Redesigning an antibody Fv against a DUF5619 domain-containing protein

The target, a DUF5619 domain-containing protein from Fodinibius: MDSTVQQQKNFAIEFARKLASQDYGTAYTMTATGYKHSTSLEDMQNKFEVIVTDDWNIGQIVAGEYMASWPNKQPEDLGWVYVAISGDLYSEAITVTICNENDQLKIREVEFGRP

The starting antibody: VH: EVQLVESGGGLIQPGGSLRLSCAASGLTISKYYMSWVRQAPGKGLEWVSVIKPKGPTYYADSVKGRFTISRDNSKNTLYLQMNSLRAEDTAVYYCARYARSDTSWGQGTLVTVSS VL: DIQMTQSPSSLSASVGDRVTITCQASQDIFIFLNWYQQKPGKAPKLLIYDIDKLATGVPSRFSGSGSGTDFTFTISSLQPEDIATYYCQQFFSNHTTFGQGTRLEIK

A model of the two together, with the target as the first chain:
Amino acid sequence: MDSTVQQQKNFAIEFARKLASQDYGTAYTMTATGYKHSTSLEDMQNKFEVIVTDDWNIGQIVAGEYMASWPNKQPEDLGWVYVAISGDLYSEAITVTICNENDQLKIREVEFGRP
Amino acid sequence: EVQLVESGGGLIQPGGSLRLSCAASGLTISKYYMSWVRQAPGKGLEWVSVIKPKGPTYYADSVKGRFTISRDNSKNTLYLQMNSLRAEDTAVYYCARYARSDTSWGQGTLVTVSS
Amino acid sequence: DIQMTQSPSSLSASVGDRVTITCQASQDIFIFLNWYQQKPGKAPKLLIYDIDKLATGVPSRFSGSGSGTDFTFTISSLQPEDIATYYCQQFFSNHTTFGQGTRLEIK
């Protein structure tokens, strides 16, 4: 699969949008098999809910820094994306590792919170 | 009207301890990033610590292991426990509430660490 | 930690002048840069958030610009009440470090 940096950023933004809308089921389908092996849907939801509050109005989701190379990159990995999640109370972030799994973009790893 | 009022500053010997308080009114501190920022006499601003709405805390390297940020949501009060104080901790300590497009600050409380 | 370096350390300007202060981050901080004003003896005040957005109640003579690692704060027409020290701060990481400050004086 050939995918552009912009396609990877858009995929990361869509993943963050599913989390922000509390559509954890759809967000979880976007994750790779390896992610699912180590992290349940409930675990993923709980990690996200540590960095947001129930009454937070999320207004903006923007992909920022992209890296094509980093120390722990795996053969299936395509890119690493910083996604800003901004609301009326404060701003947070997730960082996602995007991979190719069976010719589809998937989330192989997620870090919840600003680095 | 948002108000943050710091208290608990004073003169203390090296190695001593102090607890600073920040009483808040006009806002619910558990909804916001709450931080301590200090300013040594004649010097610039230095970030000290932050507590996030869900509880995670972070510290500047210069104070990590010696200072503890906490809050009491029932009293709407932020705290900074300062142990093993050093001369370089001498500063005015500000309590700050971050709300993305606005920031609220107290007037500060002076901590002087001197033999 | 991310180092924030301001330039100049101090400057003097006349009322009506255009004033420019810069801030450089030791790494890309995306959009997460704020500017603060601190008048003598007072707590800091937020002027600009997210590089270029005016905080509530801030006069339009204040503006911000930049991207990546290089950021600029501008006062389009200096007023006497703008005597202060100005700070940048990054919010890219949880360790939200400040620049060292720029002292602005009126000639």
């Amino acid at each position: 699969m050939d995918s552009t940096v912009q396609q990877q950023k858009n995929f990361a933004i869509e993943f963050a949008r599913k989390l922000a809308s509390q559509d954890y089921g759809t967000a979880y389908t976007m994750t790779a098999t390896g992610y699912k092996h180590s992290t349940s849907l409930e675990d993923m939801q709980n990690k996200f809910e540590v960095i947001v509050t129930d009454d937070w109005n999320i207004g903006q989701i923007v992909a920022g820094e992209y890296m094509a190379s980093w120390p722990n990159k795996q053969p299936e990995d395509l890119g690493w994306v910083y996604v800003a999640i901004s609301g009326d109370l404060y701003s947070e972030a997730i960082t996602v590792t995007i991979c190719n799994e069976n010719d589809q973009l998937k989330i192989r790893e997620v870090e919840f919170g600003r680095p | 009207e948002v108000q943050l009022v710091e208290s608990g500053g004073g003169l203390i010997q090296p190695g001593g301890s102090l607890r600073l308080s920040c009483a808040a009114s006009g806002l619910t501190i558990s909804k916001y990033y709450m931080s301590w920022v200090r300013q040594a006499p004649g010097k610039g601003l230095e970030w000290v610590s932050v507590i996030k709405p869900k509880g995670p805390t972070y510290y500047a390297d210069s104070v990590k292991g010696r200072f503890t940020i906490s809050r009491d949501n029932s009293k709407n009060t932020l705290y900074l426990q300062m142990n093993s104080l050093r001369a370089e901790d001498t500063a005015v300590y500000y309590c700050a509430r971050y709300a993305r497009s606005d920031t609220s600050w107290g007037q500060g409380t002076l901590v002087t660490v001197s033999s | 930690d991310i180092q924030m370096t301001q330039s100049p350390s101090s400057l003097s300007a006349s009322v009506g002048d255009r004033v420019t202060i810069t801030c450089q981050a030791s790494q890309d901080i995306f959009i997460f840069l704020n500017w603060y004003q601190q008048k003598p003896g007072k707590a800091p005040k937020l002027l600009i958030y997210d590089i270029d957005k005016l905080a509530t109640g801030v006069p339009s003579r204040f503006s911000g610009s930049g991207s990546g690692t290089d950021f600029t704060f501008t006062i389009s027409s200096l007023q006497p009440e703008d005597i202060a020290t100005y700070y940048c701060q990054q919010f890219f990481s949880n360790h939200t470090t400040f620049g060292q400050g720029t002292r602005l004086e009126i000639k």

Antibody residues are labelled VH or VL, and unlabelled residues belong to the target. Numbering runs sequentially along each chain and follows no antibody scheme.

The site spanned a helix, several strands and nearby loops. In the starting model, CDR-H2 met the end of the helix around V50 and T53, with VH K52 forming a salt bridge to E92. CDR-H1 and CDR-H3 lay along the stretch from G87 to E92. CDR-L1 covered a largely nonpolar surface made of V62, A63, G64, Y82 and A84, while CDR-L3 held the C-terminal R114 and P115.

All structures and binding effects here were computed, not measured, with each verdict resting on a structure prediction model's assessment of the interface. Every variant was built from, and compared with, the best design so far, called the incumbent.

1. The first variant combined VL F92P and VL S93G. The phenylalanine had rested against Y82 and P115 and hydrogen-bonded to Y82 through its backbone, while the serine had only grazed R114 and P115. The pair was predicted to impair binding severely. No reliable pose emerged, so the new contacts were unknown. Proline restricts a backbone and glycine loosens it, and either might have distorted CDR-L3.

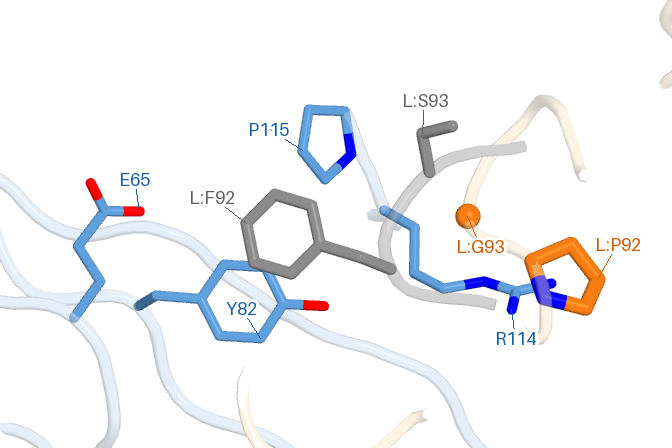
VL F92P and VL S93G are overlaid on the earlier design's pose, with old side chains gray, new ones orange, and target residues E65, Y82, R114 and P115 blue. Throughout, dashed lines are the polar contacts of just the one model drawn; the discussion ignores those that don't recur across predictions.

2. VL F92Y added a hydroxyl to the ring beside Y82 and P115, and VL H95E replaced a residue with no stable target contact. This variant was expected to be a stronger binder and became the incumbent. The tyrosine preserved the old contacts and added a hydrogen bond to E65, while the glutamate did not engage the target. The new bond offered a plausible explanation, although neither replacement was tested alone.

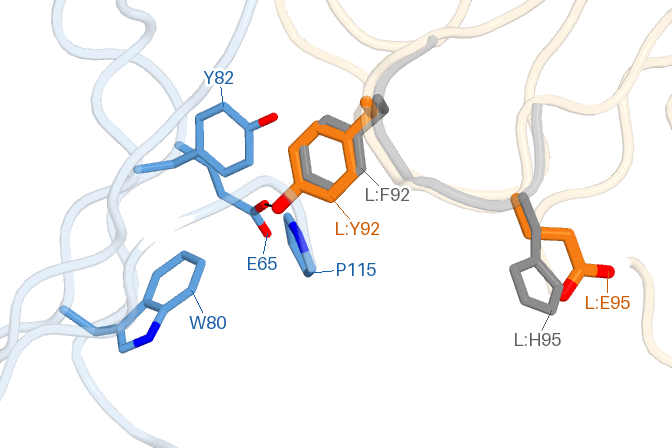
VL F92Y and VL H95E are shown with E65, W80, Y82 and P115.

3. VL A55G, at a position without lasting target contact, accompanied VL S93T, where the serine's backbone had bonded to R114. Predicted binding was essentially unchanged, and the incumbent stayed. The threonine kept that bond and leaned on P115, but VL Y92 lost its own packing there, so one contact may have offset the other.

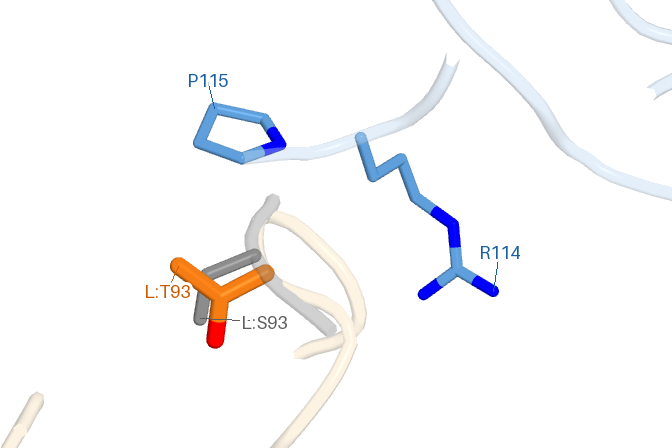
VL S93T appears beside R114 and P115.

4. VH P56V replaced a proline lying against V50, and VL F91D replaced a phenylalanine whose backbone bonded to R114. The variant scored far below the incumbent. The aspartate formed a salt bridge with R114, but the valine scarcely reached V50, and hydrogen bonds from VH R100 to G87 and VL S93 to R114 disappeared. A new charge pair apparently could not offset the wider disturbance.

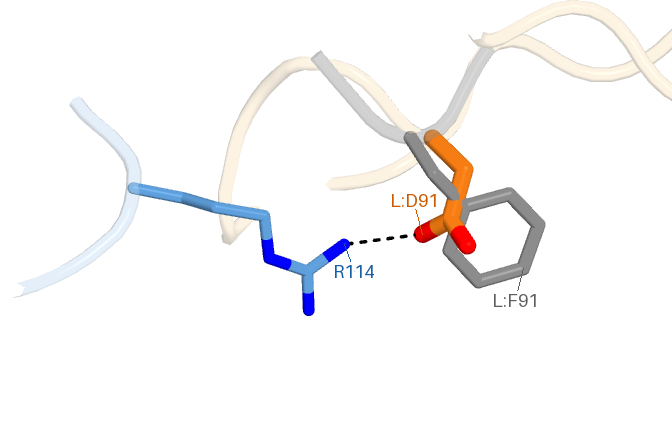
VL F91D is shown with R114.

5. VH K31L replaced a lysine salt-bridged to D55, while VL Y92F removed the hydroxyl from the tyrosine bonded to E65. Together they were predicted to diminish binding. The leucine only brushed D55, L89 and Y90, and the phenylalanine held Y82 and P115 without the E65 bond. Either lost polar contact could have contributed.

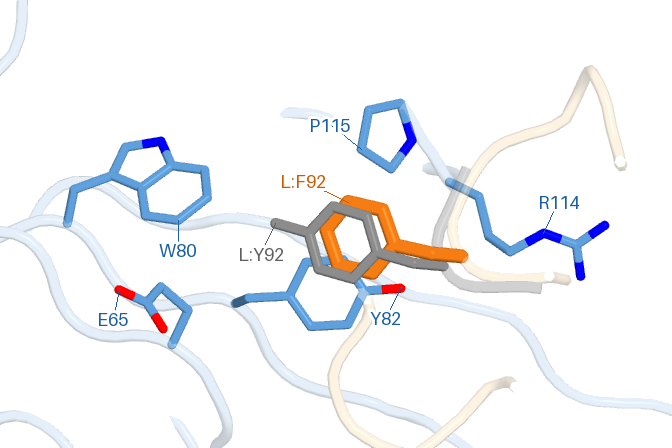
VL Y92F is drawn among E65, W80, Y82, R114 and P115.

6. VL Y92H changed the ring contacting E65, Y82 and P115, and VL N94R changed an asparagine bonded to the backbones of R114 and P115. A much weaker binder was expected. The histidine retained only Y82, and the arginine made little contact with either terminal residue. A long, positive side chain probably fitted poorly beside R114, where a short amide had sat closely.

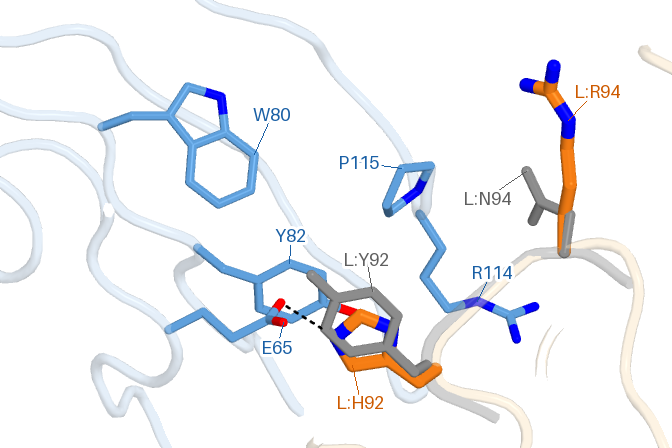
VL Y92H and VL N94R appear with E65, W80, Y82, R114 and P115.

7. In CDR-H3, VH A99V was paired with VH R100S. The alanine had skimmed L89, while the arginine had lain against S86 and L89 and bonded to the backbones of G87 and L89. The variant scored below the incumbent. Valine packed against L89 and serine kept both bonds, but the arginine's packing was gone, suggesting that its long side chain had been useful.

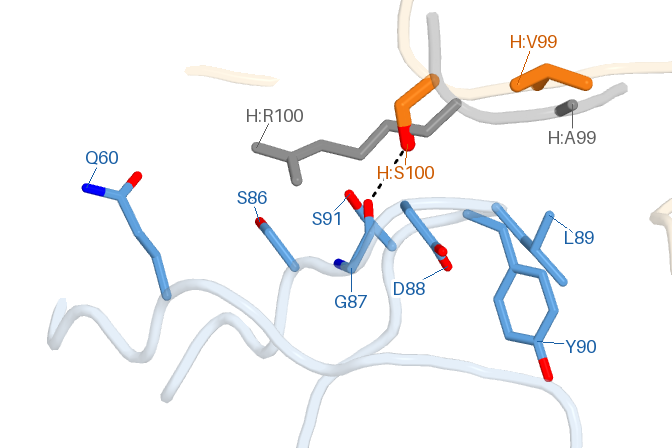
VH A99V and VH R100S are shown with Q60 and the segment from S86 to S91.

8. VH R100S again shortened the residue beside S86 and L89, now alongside VL S93R, at the serine bonded to R114. This combination was predicted to diminish binding sharply. VH S100 added a bond to the Y90 backbone, and VL R93 met P115 but lost the R114 bond. Packing of VL F30 against Y82 and VL Y92 against P115 also vanished, perhaps because the bulky new arginine shifted the light chain.

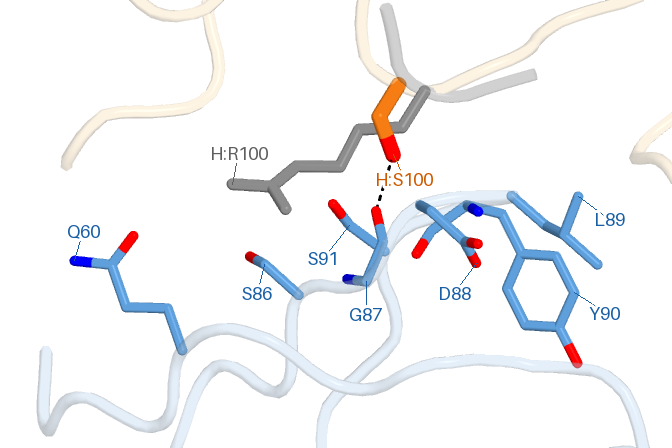
VH R100S is drawn with Q60 and residues S86 through S91.

9. VH P56M replaced the proline touching V50, and VL F30Y altered the ring covering V62, A63, G64, Y82 and A84. The variant was expected to be a weaker binder. Methionine maintained the V50 contact, whereas tyrosine let go of Y82. That mostly nonpolar patch may have had little use for a hydroxyl, though the added flexibility in CDR-H2 could also have mattered.

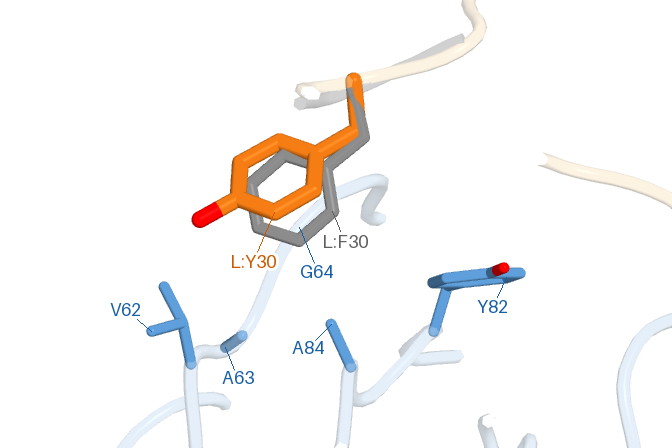
VL F30Y appears with V62, A63, G64, Y82 and A84.

10. VH Y33T and VH P53T introduced two threonines. The tyrosine had packed against Y90 and E92 and bonded to E92 and the S91 backbone, and the proline had touched T53 and Y90. Binding was predicted to be greatly impaired. VH T33 made no lasting contact, and VH T53 kept only the target's T53. Threonine was probably too short to stand in for the tyrosine's ring and distant hydroxyl.

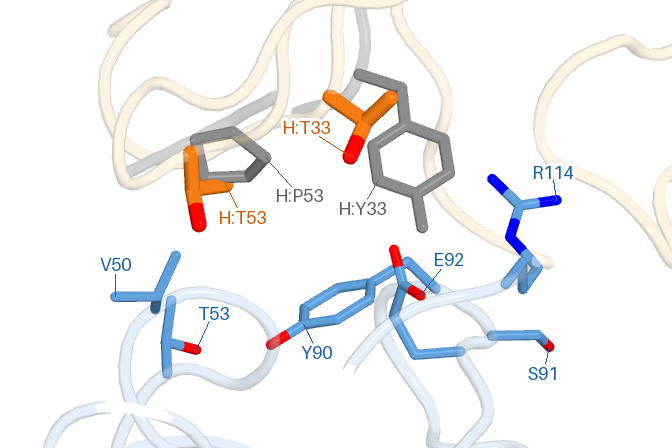
VH Y33T and VH P53T are shown with V50, T53, Y90, S91, E92 and R114.

11. VL D50R replaced an aspartate lightly touching Q60 and S91, and VL T96H replaced a threonine at the edge of R114. The variant scored far below the incumbent. It could not be placed confidently on the target, leaving no contacts to explain the result. Both side chains were larger, so crowding was one possibility.

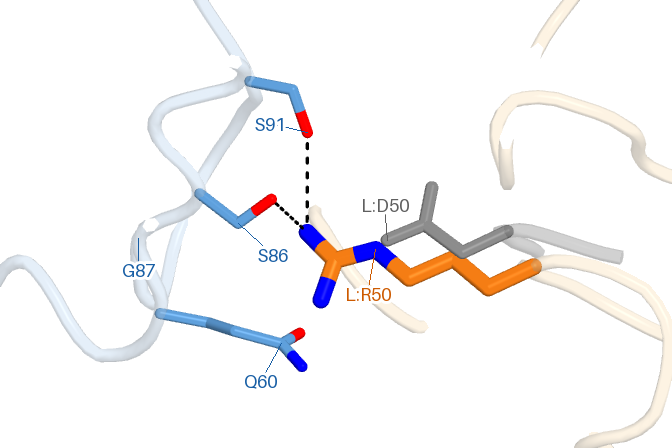
VL D50R is drawn with Q60, S86, G87 and S91.

12. VL K53N changed a lysine with no persistent target contact, and VL F91A removed the ring from a residue bonded through its backbone to R114. The result was expected to be a far weaker binder. Alanine kept that bond and asparagine stayed clear of the target, but VL S93 lost its bond to R114. The ring may have supported the shape of CDR-L3, a role that target contacts alone would not reveal.

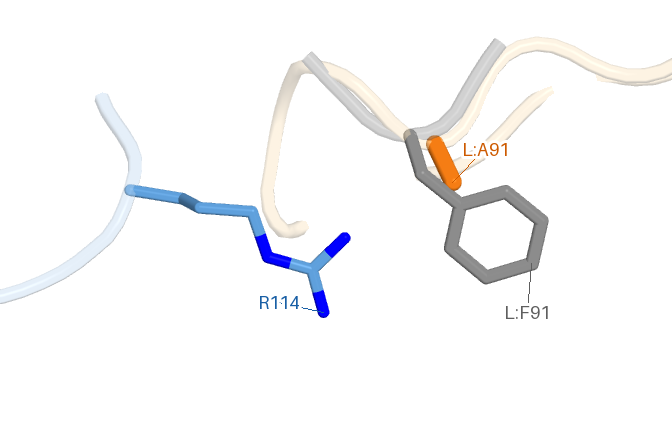
VL F91A appears beside R114.

13. VH Y33W and VL Y92Q replaced two tyrosines, the first contacting Y90, S91 and E92, the second E65, Y82 and P115. They were predicted to impair binding heavily. Tryptophan lay against Y90 and R114 without the former hydrogen bonds, and glutamine held only Y82. VH P56 also lost its V50 packing, and VH R100 its G87 bond. Neither newcomer seemed to reproduce tyrosine's mix of shape and polarity.

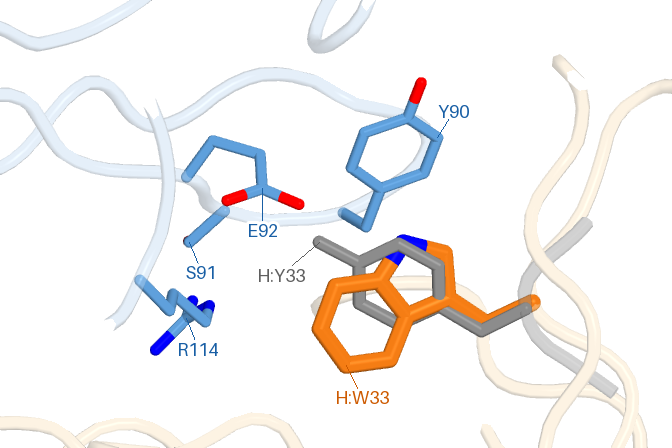
VH Y33W is shown among Y90, S91, E92 and R114.

14. VL D50E lengthened the acid near Q60 and S91, and VL F91D again replaced the phenylalanine bonded to R114. The variant scored below the incumbent. Glutamate merely grazed S86 and S91. Aspartate kept the backbone bond but formed no salt bridge this time, and VL S93 again lost its R114 bond, consistent with a supporting role for the missing ring.

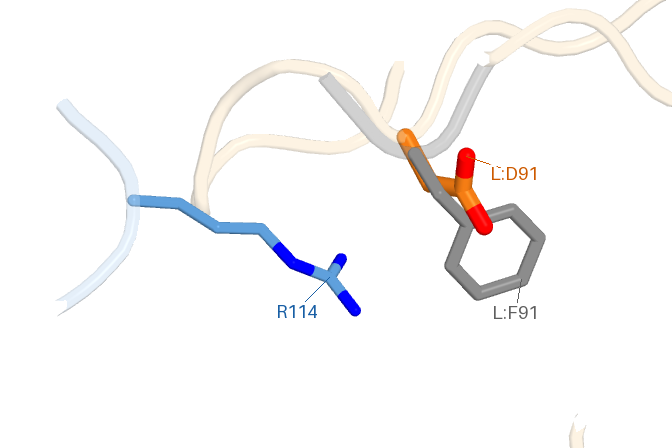
VL F91D is drawn next to R114.

15. VH K54R replaced a lysine that bonded to the E49 backbone and lay across V50 and T53, while VL T96L replaced the threonine near R114. The pair was predicted to diminish binding. Arginine gained a D54 salt bridge and a bond to the V52 backbone, but leucine had no stable contact. VH P53 lost its packing against T53 and VL S93 its R114 bond, losses that may have outweighed the gains.

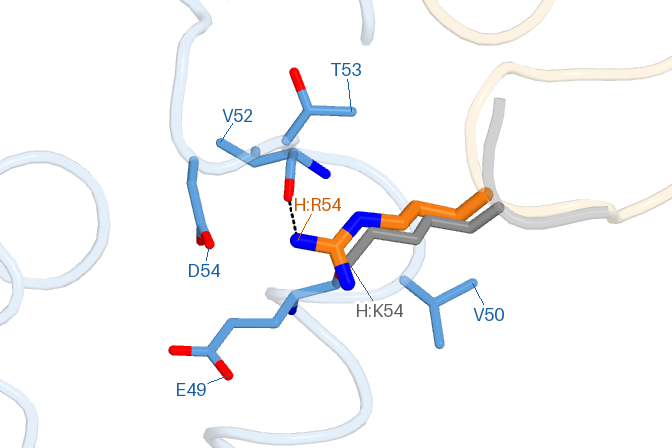
VH K54R appears with E49, V50, V52, T53 and D54.

16. VH Y98P and VL I31T changed residues in glancing contact with L89 and Q60, respectively. A weaker binder was expected. Neither new residue engaged the target, and the contacts of VL F30 with Y82 and VL S93 with R114 were lost. The effect was probably indirect, perhaps through proline reshaping the base of CDR-H3.

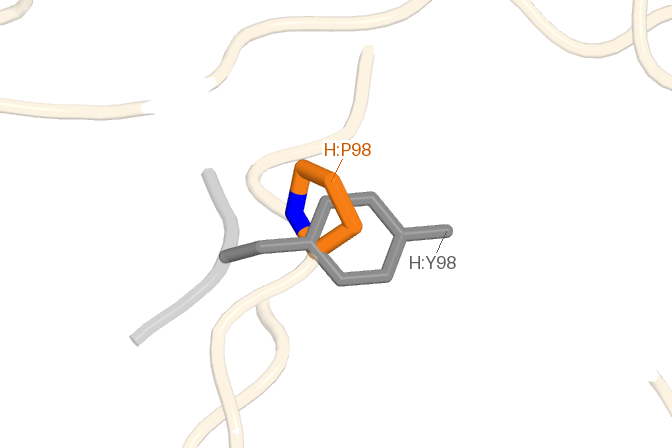
VH Y98P is shown with no target residue near enough to draw.

17. VL S93T, at the serine bonded to R114, was combined with VL T96V, at the threonine just reaching R114. The variant was predicted to boost binding and became the incumbent. VL T93 kept the bond and packed against P115, while VL V96 made no stable contact. VL I31 gained packing against A84, VL F32 gained it against R114, and VL N94 added a bond to R114, although VL Y92 lost its bonds to E65 and Y82. Because VL S93T had been neutral alongside VL A55G, the valine or the combination may have settled the loop more favorably.

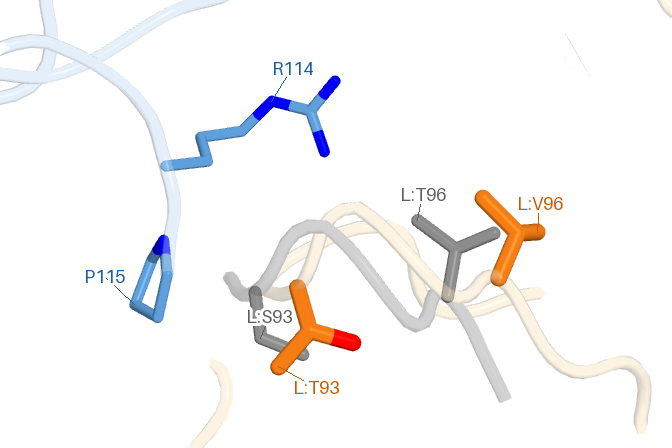
VL S93T and VL T96V are drawn with R114 and P115.

18. VL F91L and VL Y92S replaced adjacent aromatic residues, one bonded through its backbone to R114 and the other resting on Y82 and P115. The variant scored below the incumbent. Leucine kept the bond, and serine's backbone bonded to Y82, but the tyrosine's packing was lost, as were the recent R114 gains of VL F32 and VL N94. Smaller side chains probably supported this corner less well.

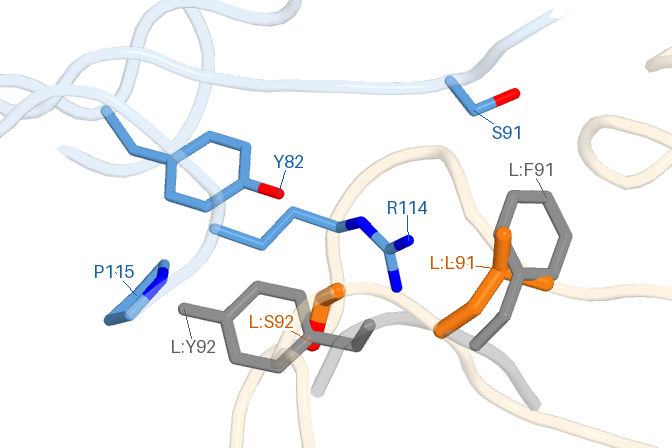
VL F91L and VL Y92S appear with Y82, S91, R114 and P115.

The best design was variant 17, carrying VL F92Y, VL S93T, VL H95E and VL T96V. It was expected to be a much stronger binder than the starting antibody, and its interface was modelled with confidence.

Its sequence: VH: EVQLVESGGGLIQPGGSLRLSCAASGLTISKYYMSWVRQAPGKGLEWVSVIKPKGPTYYADSVKGRFTISRDNSKNTLYLQMNSLRAEDTAVYYCARYARSDTSWGQGTLVTVSS VL: DIQMTQSPSSLSASVGDRVTITCQASQDIFIFLNWYQQKPGKAPKLLIYDIDKLATGVPSRFSGSGSGTDFTFTISSLQPEDIATYYCQQFYTNEVTFGQGTRLEIK

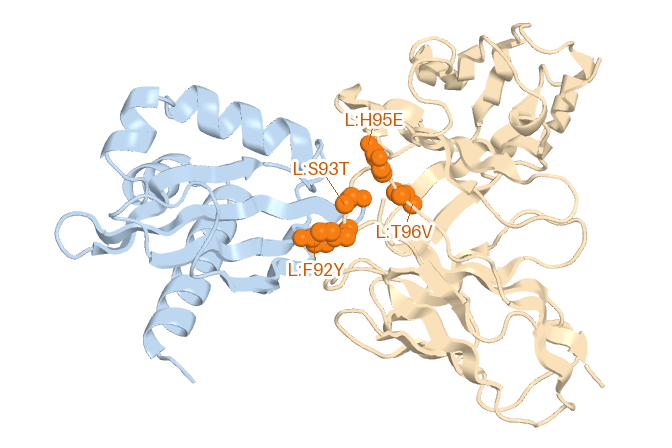
The whole final complex is shown with the target pale blue, the antibody pale orange and the side chains that differ from the start as orange spheres.

On the light chain, the predictions favored aromatic packing over the strands and a close fit around the target's C-terminus. VL F30, VL I31 and VL F32 supplied nonpolar cover around A84. CDR-L3 did best with phenylalanine at VL 91, tyrosine at VL 92 against Y82 and P115, and a compact asparagine at VL 94 bonding to R114 and P115. Small branched residues at VL 93 and VL 96 were favored as a pair. The E65 hydrogen bond was absent from the best model, so the ring at VL 92 looked like the more durable feature.

On the heavy chain, the predictions favored keeping tyrosine at VH 33 for Y90 and E92, proline at VH 53 against T53, lysine at VH 54 by the helix end and D54, and a long arginine at VH 100 along S86. VH Y32 on L89 and the salt bridge from VH K52 to E92 also carried the interface, but were never varied. Since replacements came in pairs, individual blame remained uncertain. The patterns to avoid were removing aromatic rings, introducing proline into either CDR3, placing bulky side chains at VL 93, VL 94 or VL 96, and gaining a salt bridge at the expense of existing packing and backbone hydrogen bonds.